# Reshaping a minibinder for a PsbP C-terminal domain-containing protein

This site asks a binder to cover two largely nonpolar patches while accommodating the acidic side chains at their edges. It belongs to the PsbP C-terminal domain-containing protein of Anaerotruncus colihominis, and the starting design was a helical minibinder of 65 residues.

Target sequence: MVLLCACAKKQPVQAVPEPKPLSCVTQDGAISFVFGADWTQDAQSYAYDLLCYAKTRDLAAGVFSYTRAGAAQAFDPAQALDFHVKDFAGKRENARILEEHTVREDDGHRYTTVLLAAESDGEKLAYYFTLIEFAGYSDAFAVLVQAAPAEYFSECREEFDEIAASSALVEQSEMPKSGFSV

Starting binder: MVEISEFMLEYYYHKYKDYYPDLPKEEIIEIIREMADEAYEAAAERMENNPALRLFFPPPYRRRR

The predicted pose of the binder on its target:
């Protein structure tokens, strides 16, 4: 009965230790994220403050950090989210917003998500935007955009939400000598 | 050569103005444009080595018609 089910599991192939998660920090040192072990950080992320990929699953994530002196105060969080959504949509074909401004609060953060469907070179894609507002810090927020093939998005949505939920403010770092990887 | 929206120029300006406290905004914007041009020139090799990158960098052939 129950014992037969336990015996039928037959040495789970995942008995080996799980690979380690990828911990990343935005270029300005202000925000950390945790990705799965199959993710890699792109070393040249000028367009983003953080750019990561899970290439075996064809996933990508990019972060715009609004946390340096004056940046968060110069930009309204909702307007920044909407700009990034429109910017992605305008550079692709057949763009449609599938889910608008879903708000969730958890663990002292406020998350606002937008789901964008679009096409590029005949490929159907999903872009999942998350505005992250950190409790107690009106001068810090981020826009996280995560991309997947459209047919795969439902399978990775929870992972994308967990990546957003991993976000944390890091102690304000010294200004880097260069804002890029020089 | 790379087209950058006014919003993104302002975003990058606020990211870098404190690294160049003695430069006027116009000069910092020029530095930002130079960095963008360098990143664009590198993008094709990056996409060949990592196809997932295409998700964020549309192909640069729009001018060929």
């Amino acid at each position: 009965m129950v014992l037969l089910c336990a015996c039928a599991k037959k040495q789970p192939v995942q008995a080996v230790p799980e690979p380690k998660p990828l911990s990343c920090v935005t270029q300005d040192g202000a925000i950390s994220f945790v990705f799965g072990a199959d993710w890699t950080q792109d070393a040249q992320s000028y367009a983003y403050d953080l750019l990561c990929y899970a290439k075996t699953r064809d996933l990508a994530a990019g972060v715009f950090s609004y946390t340096r002196a004056g940046a968060a105060q110069a930009f309204d969080p909702a307007q920044a989210l909407d700009f990034h959504v429109k910017d992605f949509a305008g550079k692709r074909e057949n763009a449609r917003i599938l889910e608008e401004h879903t708000v969730r609060e958890d663990d002292g953060h406020r998350y606002t998500t937008v789901l964008l469907a679009a096409e590029s070179d005949g490929e159907k894609l999903a872009y999942y935007f998350t505005l992250i507002e950190f409790a107690g810090y009106s001068d810090a927020f981020a826009v996280l955009v995560q991309a997947a093939p459209a047919e795969y998005f439902s399978e990775c949505r929870e992972e994308f939400d967990e990546i957003a939920a991993s976000s944390a403010l890091v102690e304000q770092s010294e200004m880097p000598k260069s804002g890029f990887s020089v | 050569m790379v087209e950058i929206s006014e919003f993104m120029l302002e975003y990058y300006y606020h990211k870098y103005k404190d690294y160049y406290p003695d430069l006027p905004k116009e000069e910092i914007i020029e530095i930002i444009r130079e960095m963008a041009d360098e990143a664009y020139e590198a993008a094709a090799e990056r996409m060949e080595n990592n196809p997932a990158l295409r998700l964020f960098f549309p192909p640069p052939y729009r001018r060929r018609r």

The binder's first helix lay against target F64, Y66, F75 and F83, beside D28 and D49. Its second helix passed target D42 and Y46, and its third reached a patch around target Y48, A60 and V145. All structures and binding effects here were computed, and none of these binders was made or assayed.

## M35I/L55Y/F56L

Binder M35 had no lasting contact, L55 rested on target L59, A60, L125 and A147, and F56 spread across a surface including target Y48, L51, F88 and V145. The variant came out level in the prediction, leaving the starting design as the running best.

Y55 hydrogen-bonded to target E123 and the L56 backbone to target Y48, while I35 only grazed the target. Binder R54 lost its salt bridges to target D58 and E123, so gains and losses may have cancelled.

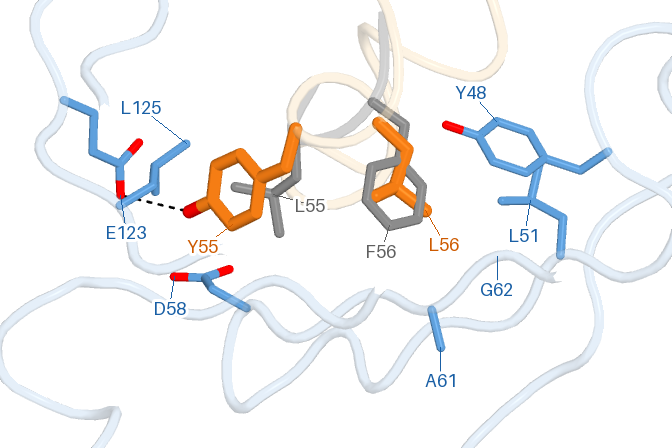
F56L and L55Y, with old side chains in gray and new ones in orange, among blue target residues including Y48, D58 and E123. These views use one predicted model apiece and draw its polar contacts as dashes; the description keeps to bonds found in a majority of the models.

## F7Q/P58V

In the first helix, F7 lay against target F75, A80 and F83, while loop residue P58 brushed target K91 and R92. Computed binding went down.

Q7 retained only F83, whereas V58 kept the proline's faint contacts. Poorer coverage of the aromatic patch was the likelier cause, although neither replacement was tried alone.

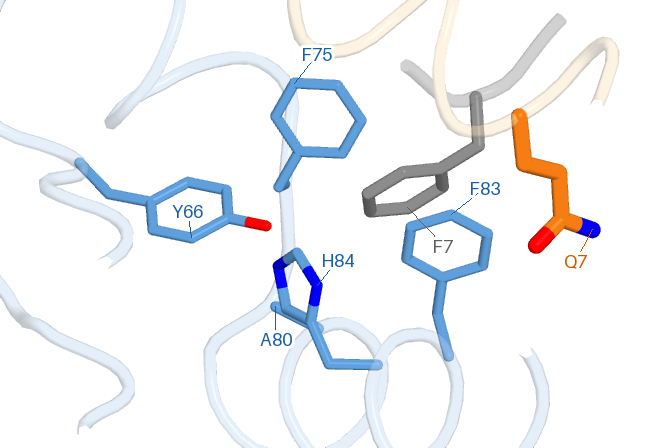
F7Q beside target F75, A80 and F83.

## F7L/Y12R/A36T

Binder F7 spanned target F75, A80 and F83, Y12 hydrogen-bonded to the backbone of target A47, and A36 had no regular partner. The combination was predicted to weaken binding.

R12 preserved the backbone bond and T36 stayed off the target, but L7 reached only F83. This suggested that a nonpolar side chain at position 7 also needed a ring's reach.

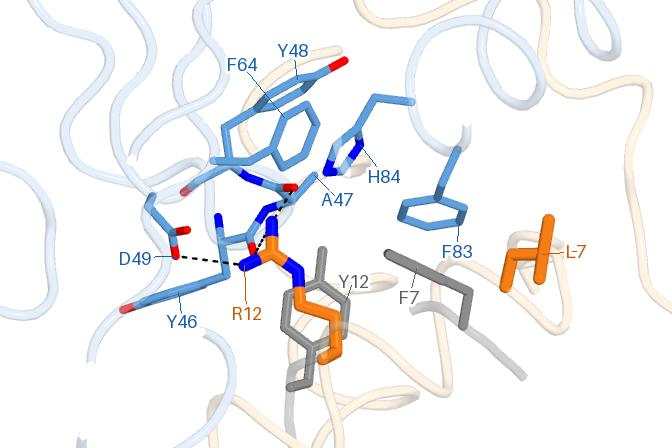
F7L and Y12R with target A47, D49 and F83.

## F7L/Y16E

The replacement of F7, on the aromatic patch, was now paired with that of Y16, which leaned on target F180. This variant came out behind the running best.

L7 again gave up target F75 and A80, and E16 found no stable partner. Losing either ring could have contributed.

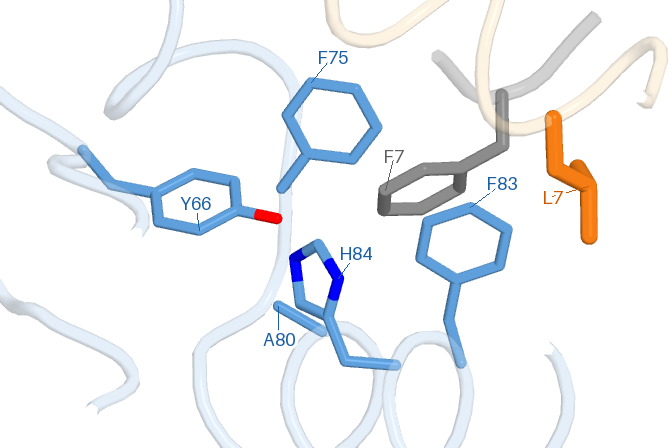
F7L near target Y66, F75, A80 and F83.

## M8I/A36W

Binder M8 nestled among target F64, F83 and H84, while A36 in the second helix stood clear of the target. The pair was predicted to be harmless but brought no gain and was not kept.

I8 traded the methionine's contacts for target D87, and W36 reached target A47. The added contacts may have masked a cost at position 8.

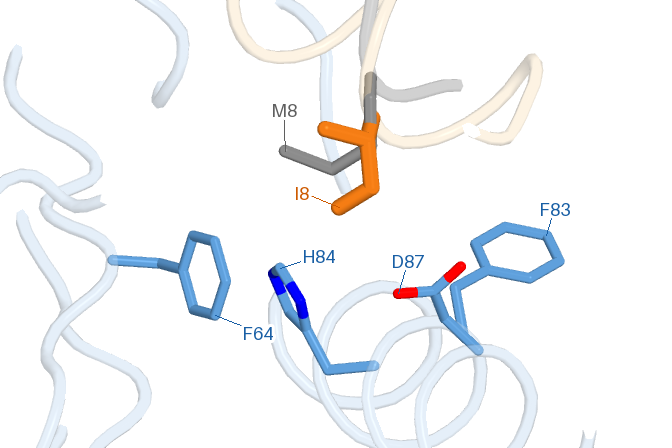
M8I among target F64, F83, H84 and D87.

## E10D/A42G/Y61E

Binder E10 touched target F75, A42 skimmed target Q44, and Y61 had no persistent contact. Computed binding was essentially unchanged, and the starting design stayed in place.

The shorter D10 still reached F75, while G42 and E61 were away from the target. These positions appeared tolerant.

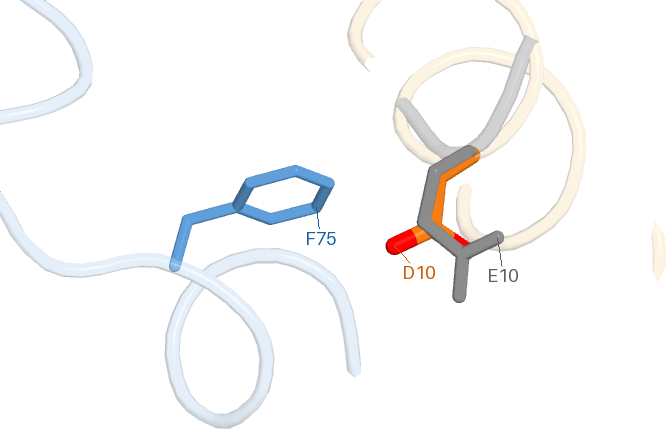
E10D next to target F75.

## A39Q/F56L

In the second helix, A39 touched target Y46, and in the third, F56 covered the patch around target Y48, A60, F88 and V145. The variant came out ahead in the prediction and became the running best, carrying both replacements forward.

Q39 stayed against Y46. L56 touched less of its patch, but its backbone hydrogen-bonded to target Y48, which binder F57 now also contacted. The smaller residue may have let this segment settle better. However, F56L had also appeared in the neutral first variant, so it could not be credited alone.

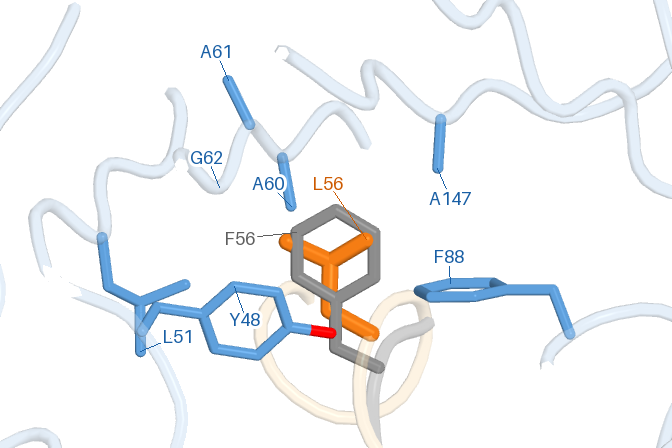
F56L with target Y48, L51, A60 and F88.

## F7Y/R62A

Binder F7 still sat on target F75, A80 and F83, and loop residue R62 had no steady partner. The prediction was about even with the running best, so neither replacement was adopted.

Y7 held F75 and F83 and added a hydrogen bond to target Y66. Keeping the ring probably preserved the packing that glutamine and leucine had lost.

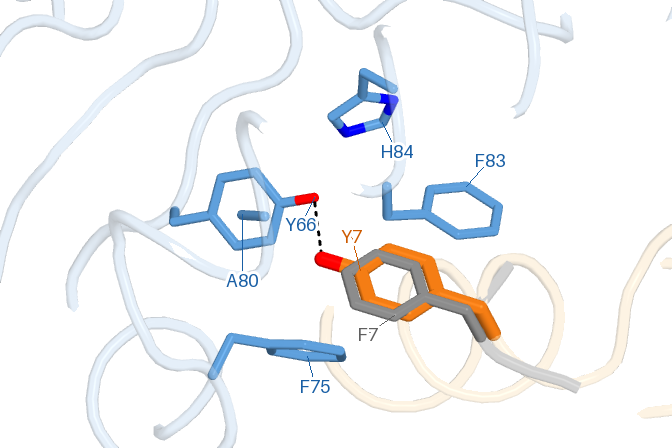
F7Y beside target Y66, F75 and F83.

## Y11F/K15I/L53F

Binder Y11 lay on target F64 and Y66 and hydrogen-bonded to target D49 and the S65 backbone. K15 formed a salt bridge with that same aspartate, and L53 touched target D42, L51 and Y53. Computed binding fell sharply.

F11 contacted target Y66 and F75, I15 rested on target R68, and F53 exchanged target Y53 for Y46. Removing both the hydroxyl and the amine deprived D49 of its polar partners on the binder. That was a plausible cause, though L53F may have added to the loss.

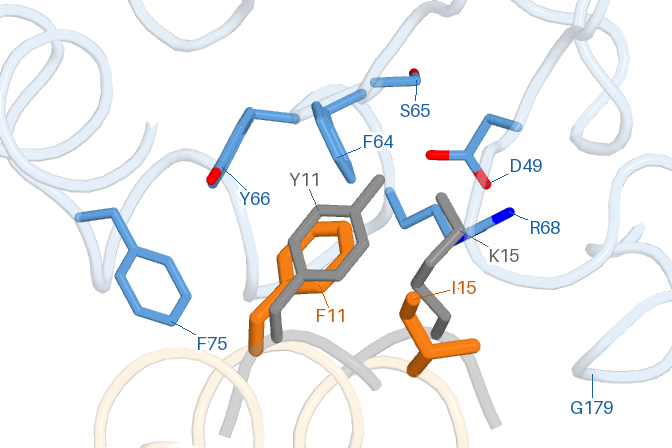
Y11F and K15I around target D49, S65, Y66 and R68.

## Y11M/Q39N

Binder Y11 linked target D49 and S65 through its hydroxyl, and Q39 lay against target Y46. Replacing both was predicted to be harmful.

M11 touched target Y66 and F75 without either hydrogen bond, and binder M8 slipped off target F64 and H84. N39 kept its contact and gained a bond to the Y46 backbone, making position 11 the likelier source of the loss.

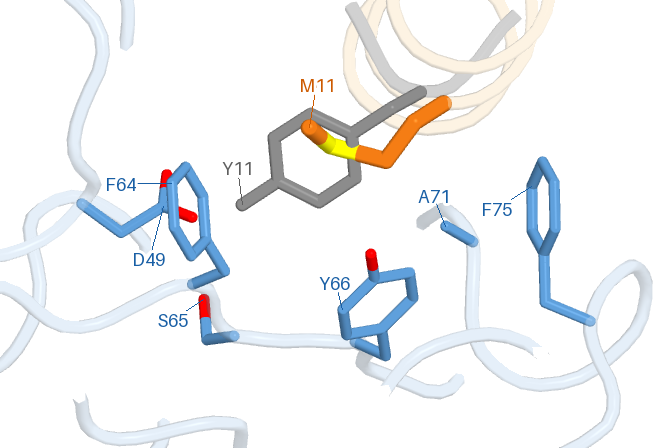
Y11M near target D49, F64, S65 and Y66.

## F7R/R46E/L55A

Binder F7 covered the aromatic patch, R46 formed a salt bridge with target D42, and L55 fitted among target D58, L59, A60, L125 and A147. This variant came out far behind in the prediction.

The binder shifted on the target. R7 kept only target F83, E46 brought a negative charge close to D42, and A55 kept backbone bonding but lost much of the leucine's packing. Repulsion and reduced nonpolar coverage probably acted together.

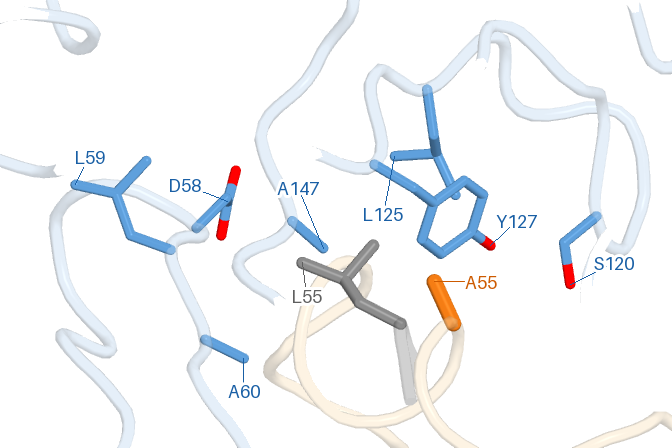
L55A among target L59, A60, L125 and Y127.

## F7Y/Y12K/R46Y

Binder F7 contacted target F75, A80 and F83, Y12 bonded to the backbone of target A47, and R46 paired with target D42. Computed binding held steady, and the running best was retained.

Y7 again bonded to target Y66, and K12 to the backbone of target Y46. The binder's new Y46 hydrogen-bonded to D42, suggesting that a neutral donor could stand in for the positive charge.

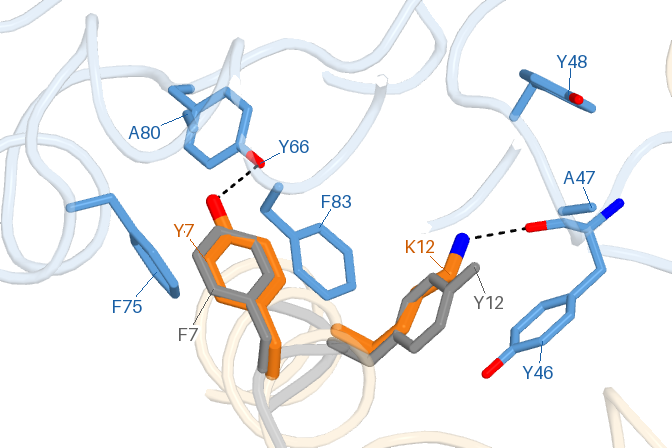
F7Y and Y12K with target Y46, A47, Y66 and F75.

## K15E/L55F

Binder K15 paired with target D49, and L55 occupied the surface around target L59, A60 and L125. The replacements were predicted to weaken binding.

E15 placed a carboxylate beside D49, while F55 kept L125 but lost L59 and A60. Charge repulsion was a likely contributor, though a poorer fit for the ring could not be excluded.

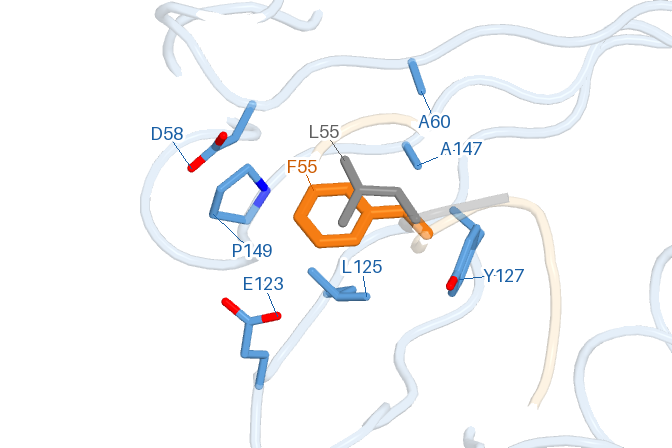
L55F near target D58, A60, L125 and A147.

## F7Y/H14Q/A36I

Binder F7 lay on target F75, A80 and F83, H14 on target A71, A74 and F75, and A36 by now on target Y46. Computed binding went up, and all three replacements entered the running best.

Y7 bonded to target Y66, Q14 kept both alanines, and I36 reached target A47. Binder K15 also regained a salt bridge to target D28 that had been lost with A39Q/F56L. Since earlier variants containing F7Y had been neutral, the gain may have depended on Q14, I36 or the combination.

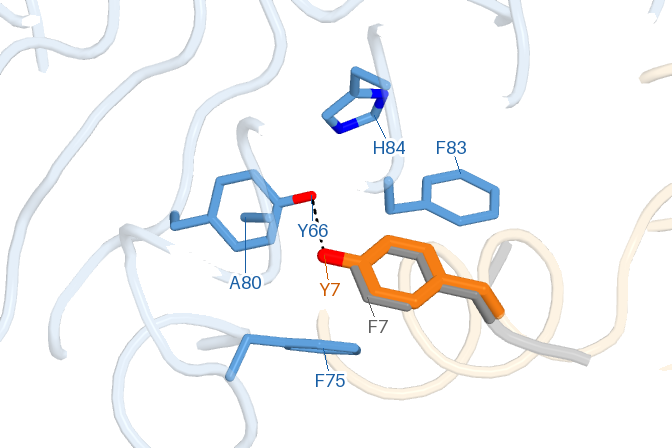
F7Y among target Y66, F75, A80 and F83.

## F57Y/R63K

In the binder's C-terminal loop, F57 touched target A47, Y48 and L51, and R63 formed a salt bridge with target E93. Predicted binding stayed about the same, so the pair was left out.

Y57 retained only L51, and K63 had no lasting contact. The contacts did not explain why these losses were tolerated.

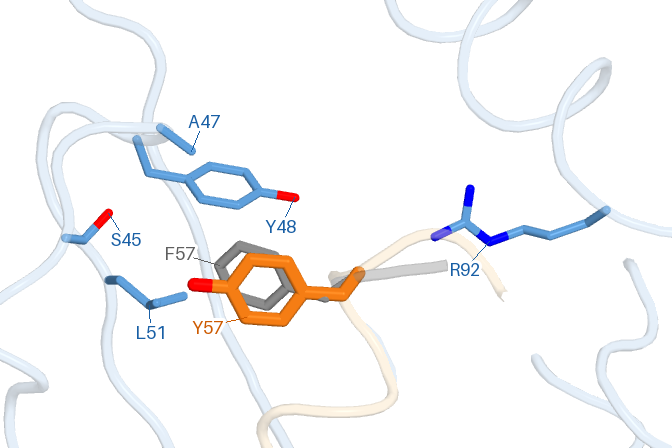
F57Y beside target A47, Y48 and L51.

## F7Y/H14Q/A36I/Q39 and L56 in the resulting design

The best design overall was F7Y/H14Q/A36I/A39Q/F56L. It was predicted to bind better than the start, and its interface was modelled with confidence. In that model, binder Q39 also hydrogen-bonded along the backbone of target Q44, S45 and Y46.

Final binder: MVEISEYMLEYYYQKYKDYYPDLPKEEIIEIIREMIDEQYEAAAERMENNPALRLLFPPPYRRRR

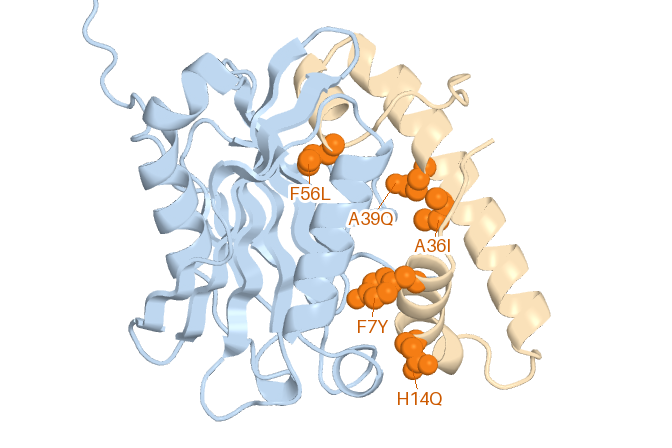
The whole final complex, with the target in pale blue, the binder in pale orange and the side chains that differ from the start as orange spheres.

On the binder's first helix, the predictions favored phenylalanine or tyrosine at position 7 to span target F75 and F83, with tyrosine at 11 and lysine at 15 to satisfy target D49. On the second, they favored combinations containing isoleucine at 36 and glutamine at 39, along with a hydrogen-bond donor at 46 for target D42. On the third, the favored design covered the nonpolar patch with leucines at 55 and 56, whose backbones bonded to target Y127 and Y48, respectively.

The predictions argued against losing the ring at 7, stripping the polar groups from 11 and 15, shrinking 55 to alanine, or placing acids at 15 or 46 opposite the target's aspartates. Every variant combined replacements, so each of these preferences remains an inference.